The site on this target, a branched-chain amino acid ABC transporter substrate-binding protein from Bacillota, poses a mixed chemical problem. Its helices expose leucine, isoleucine and phenylalanine side chains among glutamates and amides, so a binder has to cover a greasy patch while satisfying the polar groups around it.

Target sequence: MSIIETNKIDAMGISKDEEGLILMLADHLDWKNEPEHLTLLQDKINAYLGFIESNQHSDTYPNIVFEYYVIDVRFKYKATENCLKFFEAINTQLREFNIQVVKSED

Starting nanobody (VHH), the first parent sequence: EVQVVESGGGLVQPGGSLRLSCAASGFTINSGVRILGWYRQAPGNQHERVAIIFRSMGPQYPDSVKGRFTISRDNAKNTGYLQMNSLKSEDTAVYYCAALSGEGYIRLYWGQGTQVTVSS

Predicted structure:
């Protein structure tokens, strides 16, 4: 697994209340191989956390100090029950650092 | 075995200062602590975040402690610090350190807590 230097984040923006940073993650995979899919998703979420902790967003938004961070995973295929449990476990821990992972389905 | 241990609590008068330490062990030096936070809990209340610090990004504080508390970290020692100045009776609580592992799995470790009492 390689570190994604310049392409870690599919898209990012400032929240409507202007206090949070929204990091968008496009997930186009179906759920035919759920264990592999969850592994890849965990790896991408870890890369997004690395982006946050290294302050890389300051290249785009200098002089803005964000109060919270949202990793918005946009699923092409509806998230499975195991994916939802995975997000709950992650969010229980990340909430303590004002970071949350949310899902969006199209 | 990963452990997080707080120290430095005690009894102090209003206006005084304390420095808390958070020692993390059981990590390899290269994987260290990804994110470090300090939290406090008074009896009967939910815990409150009082500081977080990322590996490279500057620290964050709620308004209740901003300007009085300073979080820092020594990555070589896997140790975090919370300098608490201008202490008030409202700061009385058990203070907890929380460390997020840098090993590629999202895992949070809490210490046992250290008591801080601000009283005349």
């Amino acid at each position: 697994m390689s570190i994604i230097e310049t392409n870690k984040i599919d898209a990012m923006g400032i929240s409507k209340d202007e206090e949070g940073l929204i990091l968008m993650l496009a997930d186009h995979l179906d759920w035919k191989n759920e264990p592999e899919h969850l592994t890849l998703l965990q790896d991408k979420i870890n890369a997004y956390l690395g982006f946050i902790e290294s302050n890389q967003h300051s290249d785009t938004y200098p002089n803005i100090v964000f109060e919270y961070y949202v990793i918005d995973v946009r699923f092409k295929y509806k998230a499975t029950e195991n994916c939802l449990k995975f997000f709950e476990a992650i969010n229980t821990q990340l909430r303590e650092f004002n970071i949350q992972v949310v899902k969006s389905e199209d | 075995e990963v452990q997080v241990v707080e120290s430095g609590g005690g009894l102090v008068q209003p206006g005084g200062s304390l420095r808390l330490s958070c020692a993390a062990s059981g990590f390899t030096i290269n994987s260290g602590v990804r994110i470090l936070g300090w939290y406090r809990q008074a009896p009967g209340n939910q815990h409150e975040r009082v500081a977080i610090i990322f590996r490279s990004m500057g620290p964050q504080y709620p308004d209740s402690v901003k300007g009085r508390f300073t979080i820092s970290r020594d990555n070589a020692k896997n140790t975090g610090y919370l300098q608490m100045n201008s202490l008030k009776s409202e700061d009385t609580a058990v203070y907890y350190c929380a460390a997020l592992s840098g090993e590629g799995y999202i895992r949070l470790y809490w210490g046992q807590g250290t008591q801080v009492t601000v009283s005349s």

The structures here are modeled, so read every effect on binding as a prediction rather than a measurement. Numbering runs sequentially along each chain and follows no antibody scheme.

### F54N

With F54N, the nanobody is predicted to bind more loosely. F54, in CDR2, rests against target E53. The variant cannot be placed reliably on the target, but a small amide probably makes a poor substitute for the ring's broad packing surface.

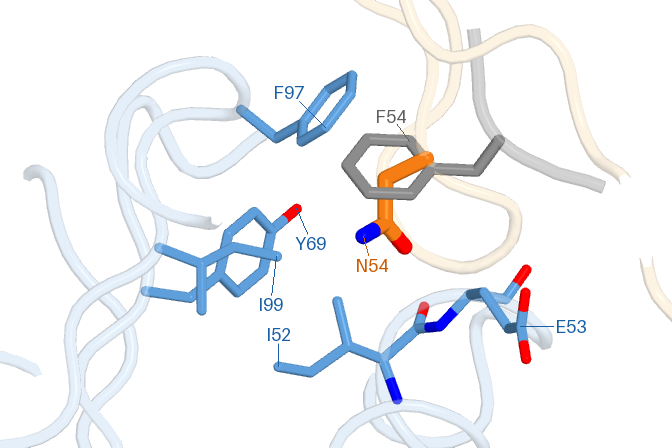
F54N laid onto the parent's pose, with the old side chain gray, the new one orange, and target I52, E53, Y69 and F97 blue. Here and below, any dashes link polar atoms that lie close in one sampled model; some don't hold up in repeat predictions, and the text doesn't count them.

### R34Y/S56T

The computed verdict on R34Y/S56T is a loss. Both positions engage target E53: R34 in CDR1 through a salt bridge, and S56 in CDR2 through a backbone-to-backbone hydrogen bond. Tyrosine cannot supply the positive charge, a plausible cost, although there is no dependable structure and threonine may also contribute.

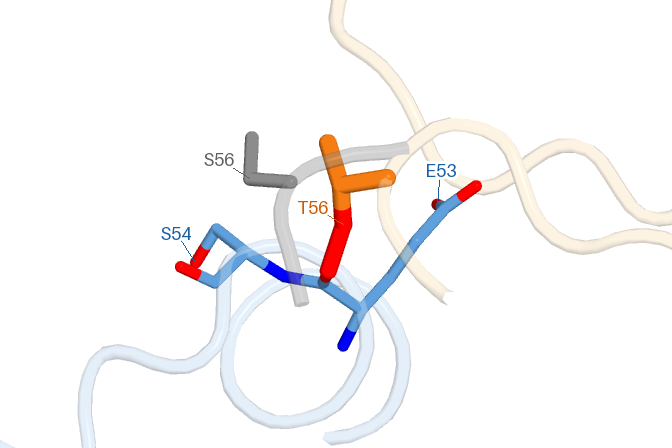
S56T beside target E53 and S54.

### L36F/M57S

L36F/M57S leaves the predicted hold about the same, and the parent sequence stays. L36 in CDR1 only grazes target F97, while M57 in CDR2 lies against target N55, H57 and Y69. Serine should give up much of that packing, so the old contacts do not explain the tie, and the new ones are uncertain.

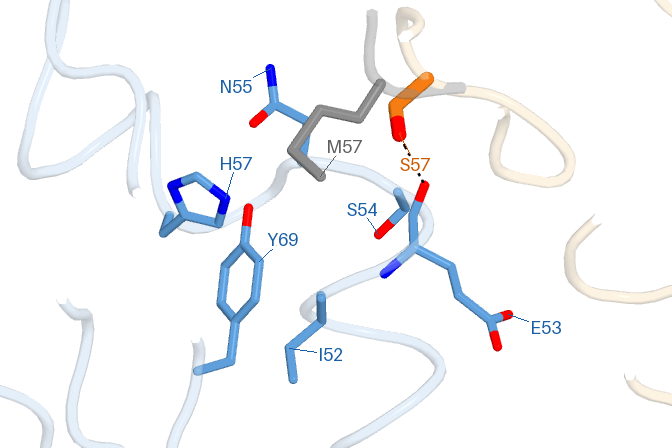
M57S with target N55, H57 and Y69.

### I106P

With I106P, the nanobody likely ranks alongside the parent sequence, and the substitution is not kept. I106 in CDR3 sits on target L49, I90 and L94. Proline is also nonpolar and may cover part of that patch, though no reliable pose confirms it.

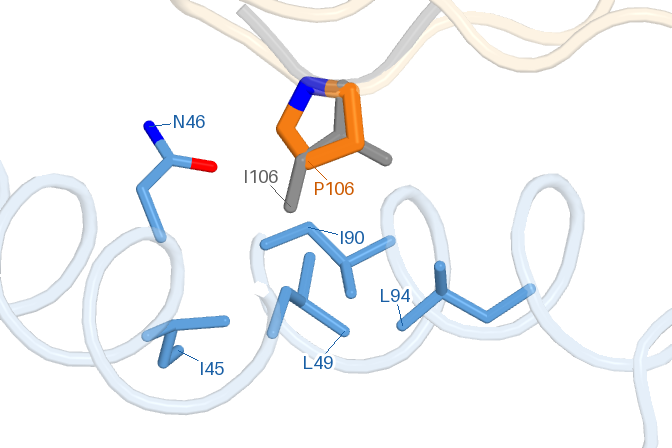
I106P facing target L49, I90 and L94.

### L100Y/R107H

The L100Y/R107H variant's modeled grip is looser than before. In CDR3, L100 contacts target F97, and R107 just brushes target Q93. Tyrosine may be too bulky beside that phenylalanine, but the variant's geometry is unresolved and neither substitution is tested alone.

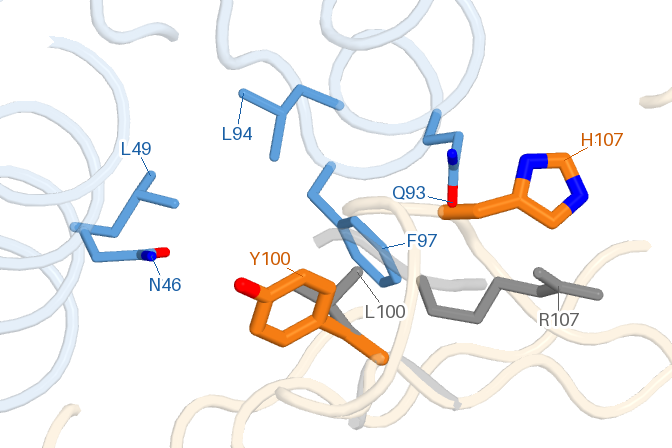
L100Y/R107H laid onto the parent's pose, near target Q93, L94 and F97.

### I35E/F54M

The calculations indicate that I35E/F54M disfavors complex formation. I35 in CDR1 leans on target F97, so glutamate would bring a charge to a hydrophobic surface, while methionine removes the ring lying against target E53. Either could hurt, and no trustworthy pose distinguishes them.

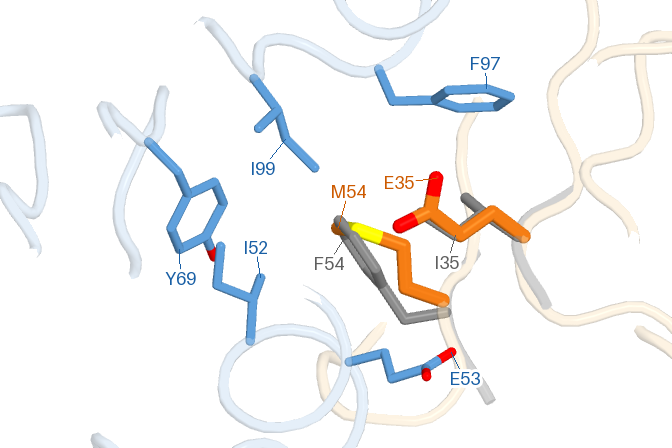
I35E/F54M laid onto the parent's pose, near target E53, F97 and I99.

### R55H

Once R55H is introduced, binding is expected to weaken. R55 in CDR2 hardly reaches target E53, and the variant has no settled pose, so direct contacts explain little. Mostly neutral histidine may lose a longer-range attraction to that glutamate.

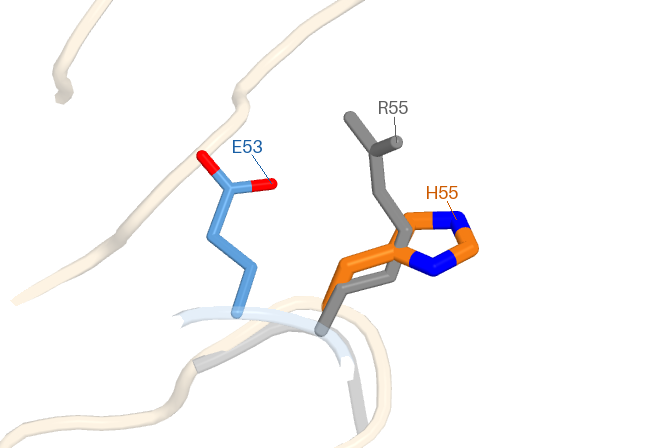
R55H near target E53.

### R55Y/Y105R

For R55Y/Y105R, the predicted verdict is a loss. Both original residues are peripheral, R55 near target E53 and CDR3's Y105 near target Q42, and the new contacts are unknown. The result fits a preference for positive charge at binder position 55, but Y105R could equally be responsible.

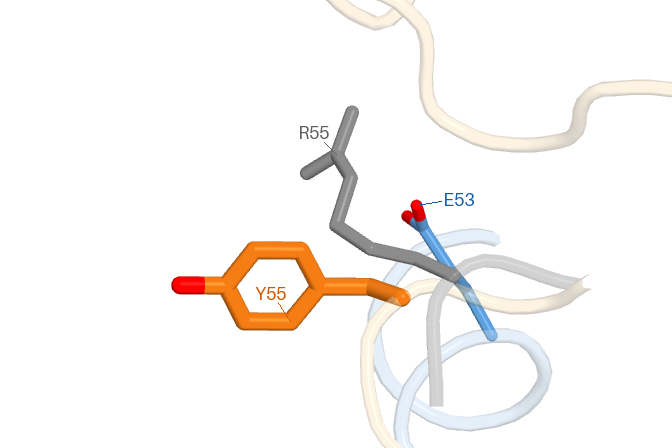
R55Y near target E53.

### I35W/S56N

I35W/S56N loosens the computed hold. Tryptophan may crowd target F97, and asparagine could disturb the CDR2 backbone where it bonds to target E53. Both ideas are inferences from the parent, since the variant's placement is uncertain.

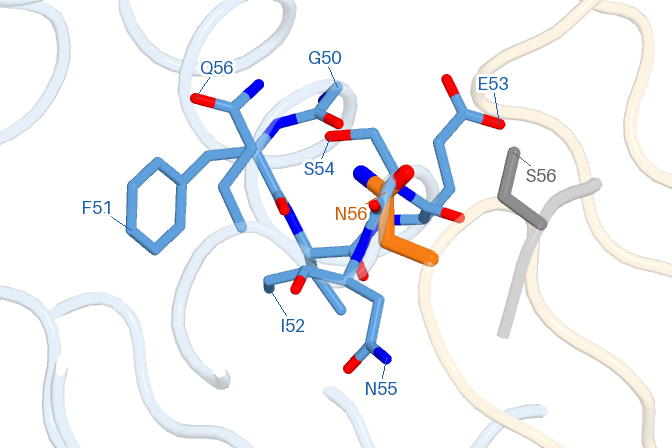
S56N laid onto the parent's pose, alongside target E53, S54 and N55.

### S101I/L108A

With S101I/L108A in CDR3, the nanobody is predicted to rank far above the parent sequence, and it becomes the new parent. Position 101 makes no lasting target contact as either residue. A108 keeps the backbone hydrogen bond to target Q93 and the contact with F97, but sheds leucine's packing against target Q93 and E96.

The rest of the loop gains: L100 reaches target L94, I106 reaches target I45, and the E103 backbone bonds to target N46. This suggests that CDR3 settles differently against the helices, though neither substitution can take the credit alone.

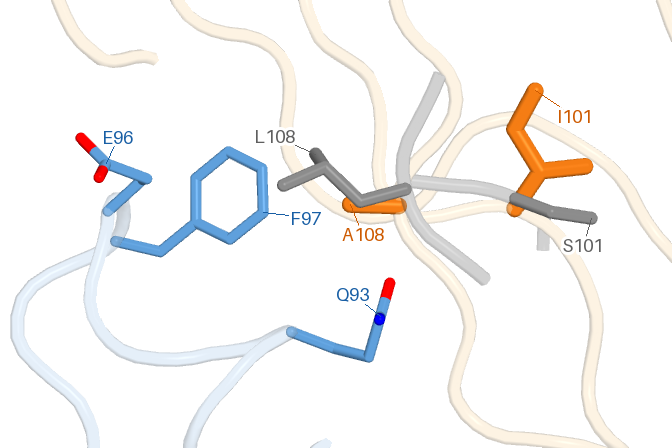
S101I/L108A with target Q93, E96 and F97.

### I35M

The I35M variant's predicted grip is tighter, and it is carried forward. In the parent, I35 touches target E53 and F97, whereas methionine meets a wholly nonpolar set, target L49, F97 and I99. Binder F54 also gains contact with target F97, although A108 loses it and L100 leaves target L94.

A flexible, unbranched side chain seems to reach further into this patch, without the charge of glutamate or the bulk of tryptophan.

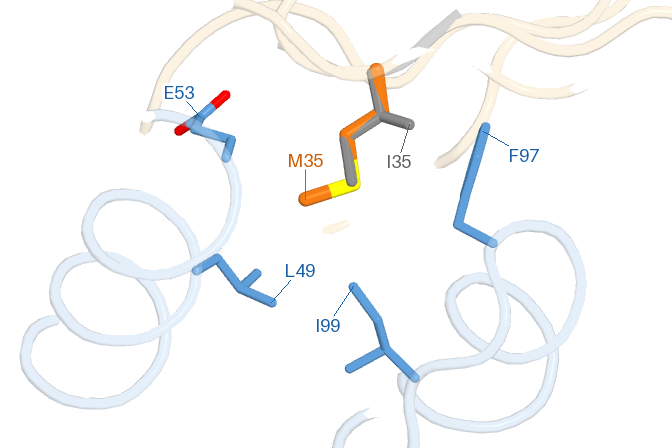
I35M among target L49, E53, F97 and I99.

### S56G/E103D

By calculation, S56G/E103D favors complex formation, and both substitutions join the parent sequence. G56 keeps the backbone hydrogen bond to target E53 but gives up serine's contact with target S54. E103 in CDR3 only skims target N46 in the parent, and D103 has no steady partner. Binder F54 also loses contact with target Y69.

These contacts do not explain the gain. Glycine might ease the CDR2 backbone into its bonding geometry, but its effect is not isolated.

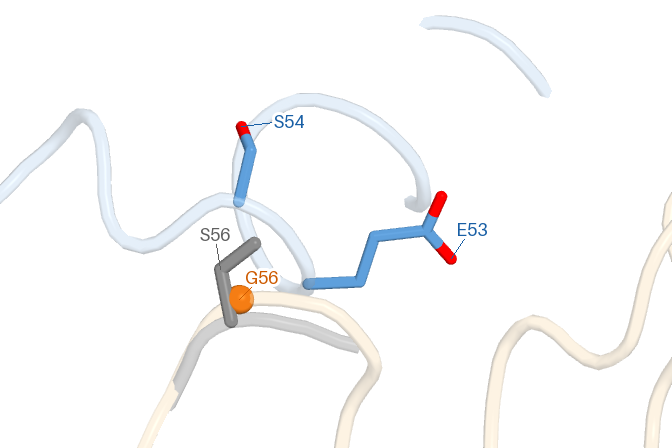
S56G beside target E53 and S54.

### G102R/I106P

With G102R/I106P, the nanobody is predicted to bind far more loosely. G102 in CDR3 has no stable contact, whereas arginine forms a salt bridge with target E53, lies on L49 and bonds to the N46 backbone. Meanwhile, binder R34 loses the hydrogen bonds it makes to target N46 in the parent, and M35 loses target L49. Proline keeps target L49 and I90 but drops I45, N46 and L94.

The new arginine may be competing with R34. Proline, tolerated in the starting sequence, could also cost more now that I106 has more partners.

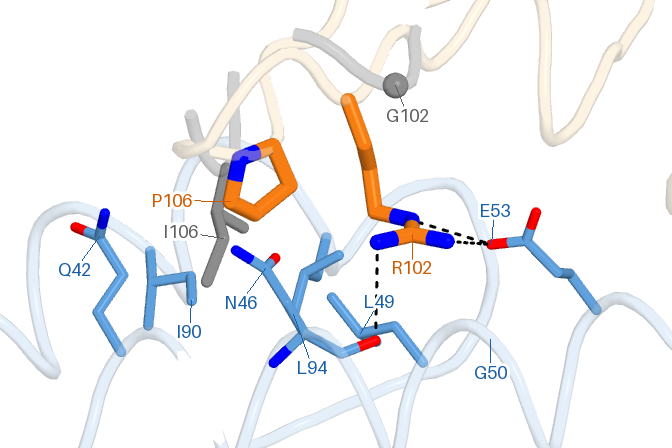
G102R/I106P with target N46, L49, E53, I90 and L94.

### G102R/Y105F

The computed verdict on G102R/Y105F is a large loss. Y105 makes only glancing contact with target N46, and phenylalanine merely removes its hydroxyl. Replacing a flexible loop glycine with arginine looks more disruptive, but that remains a suspicion without a reliable structure.

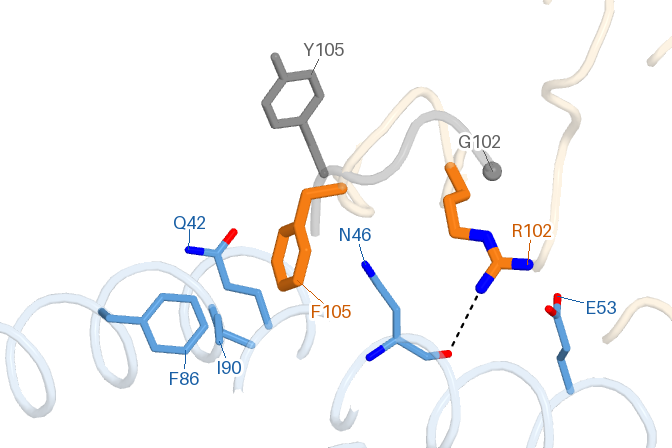
G102R/Y105F near target Q42, N46, E53 and F86.

### G104Y

G104Y makes the predicted hold looser. The backbone of this CDR3 residue bonds to target Q42 and N46 in both models, and tyrosine adds packing on target Q42 and a hydrogen bond to D43. The contacts therefore do not account for the loss. Perhaps the loop needs a conformation that glycine adopts more easily.

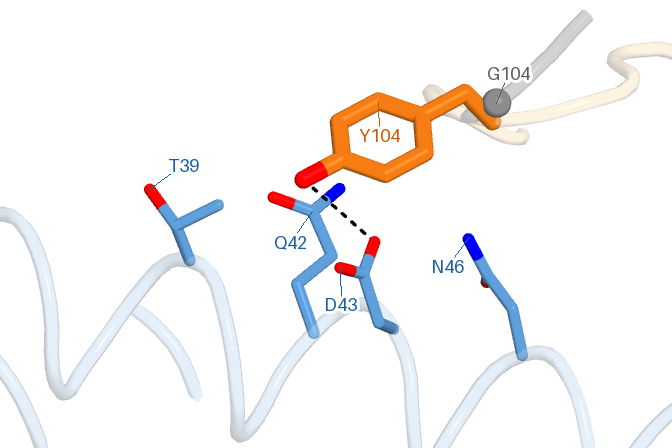
G104Y with target Q42, D43 and N46.

### G102R/G104Y

With G102R/G104Y, the nanobody likely ranks below the parent sequence. R102 gains a salt bridge to target E53, and Y104 retains the backbone bonds to target Q42 and N46. Removing these glycines may cost more than the added contacts repay, though G104Y is already unfavorable alone.

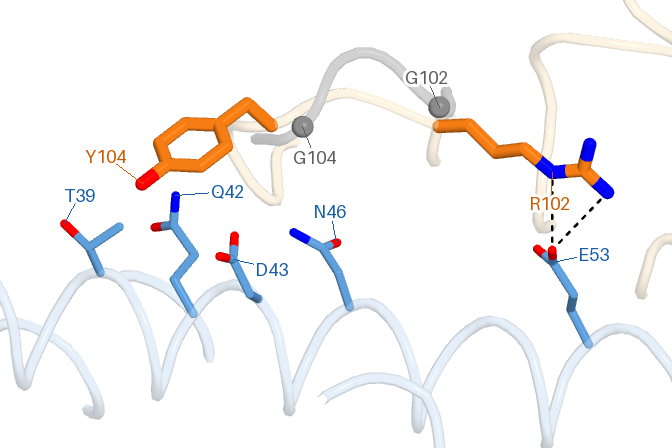
G102R/G104Y with target Q42, N46 and E53.

### R107T

The R107T variant's modeled grip is about the same, so the parent sequence is unchanged. Both side chains scarcely meet target Q93, which suggests that this CDR3 position contributes little directly.

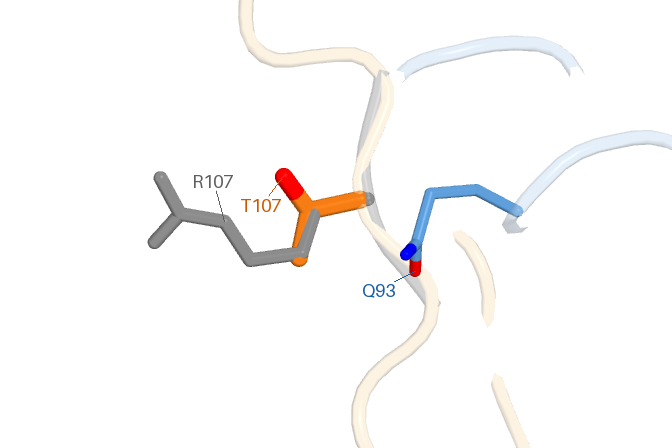
R107T near target Q93.

### R34V/I106V

The calculations indicate that R34V/I106V strongly disfavors complex formation. Valine cannot reproduce R34's salt bridge to target E53 or its hydrogen bonds to target N46, and at position 106 it shortens a well-packed side chain. The arginine seems the greater sacrifice, but the pair yields no credible pose and the effects are not separated.

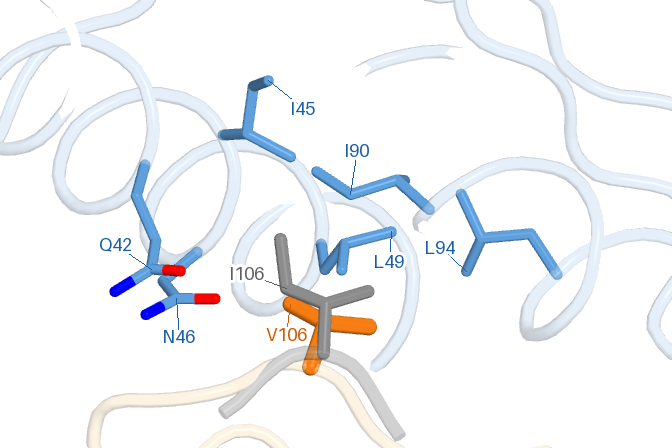
I106V facing target I45, L49, I90 and L94.

### V33P/M35V

Once V33P/M35V is introduced in CDR1, predicted binding is far looser. Position 33 has no consistent target contact either way. V35 keeps target F97 but loses L49 and I99, which fits a need for reach here.

Binder R34 also loses its bond to the target N46 backbone, F54 leaves target F97, and M57 leaves target Y69. Proline may contribute by reshaping the loop.

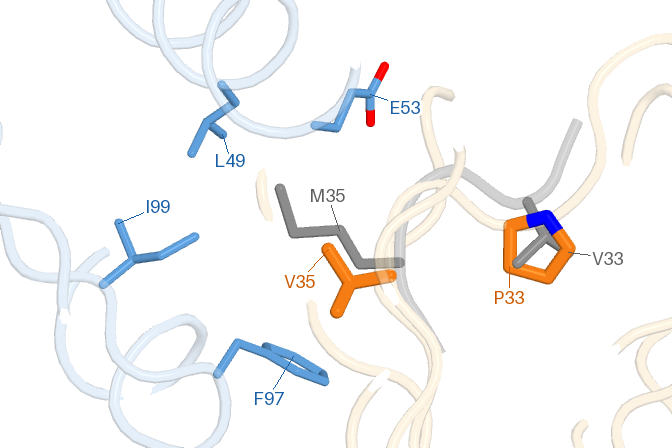
V33P/M35V with target L49, F97 and I99.

### The resulting design

The best design overall carries I35M/S56G/S101I/E103D/L108A. It is predicted to bind far better than the start, with moderate confidence in the modeled interface.

Final sequence: EVQVVESGGGLVQPGGSLRLSCAASGFTINSGVRMLGWYRQAPGNQHERVAIIFRGMGPQYPDSVKGRFTISRDNAKNTGYLQMNSLKSEDTAVYYCAALIGDGYIRAYWGQGTQVTVSS

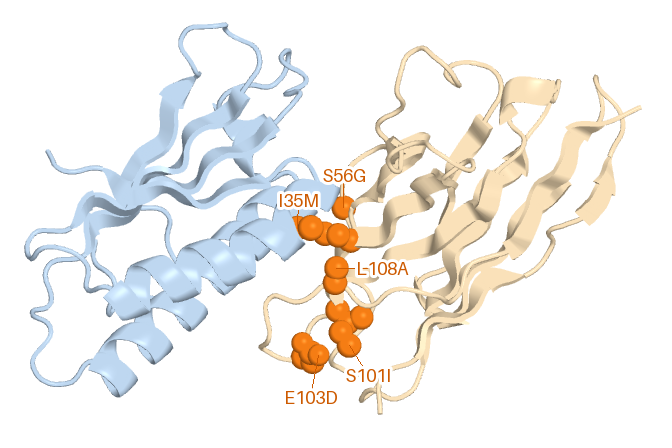
The final complex, with the target pale blue, the binder pale orange and the side chains that differ from the start as orange spheres.

### What this target wants

The predictions favor nonpolar side chains that fit the hydrophobic patch: a flexible M35 against target L49, F97 and I99, an aromatic F54 against target I52, E53 and F97, and aliphatic residues at binder positions 100 and 106.

Around that patch, they favor R34 linking target E53 and N46, with R55 retained nearby. Small residues at binder positions 56, 104 and 108 suit places where the backbone does the hydrogen bonding. Framework residues Y39, H47, R49 and W110 engage target E96 in the model, but no variant tests them.

The predictions argue against a small polar residue at binder position 54 or a bulky one at 104. From paired substitutions only, they also discourage removing R34, putting arginine at 102, and using a charged, short or very large side chain at 35. An extra salt bridge or hydrogen bond is not enough to justify a substitution here, since several variants gain one and still lose predicted affinity.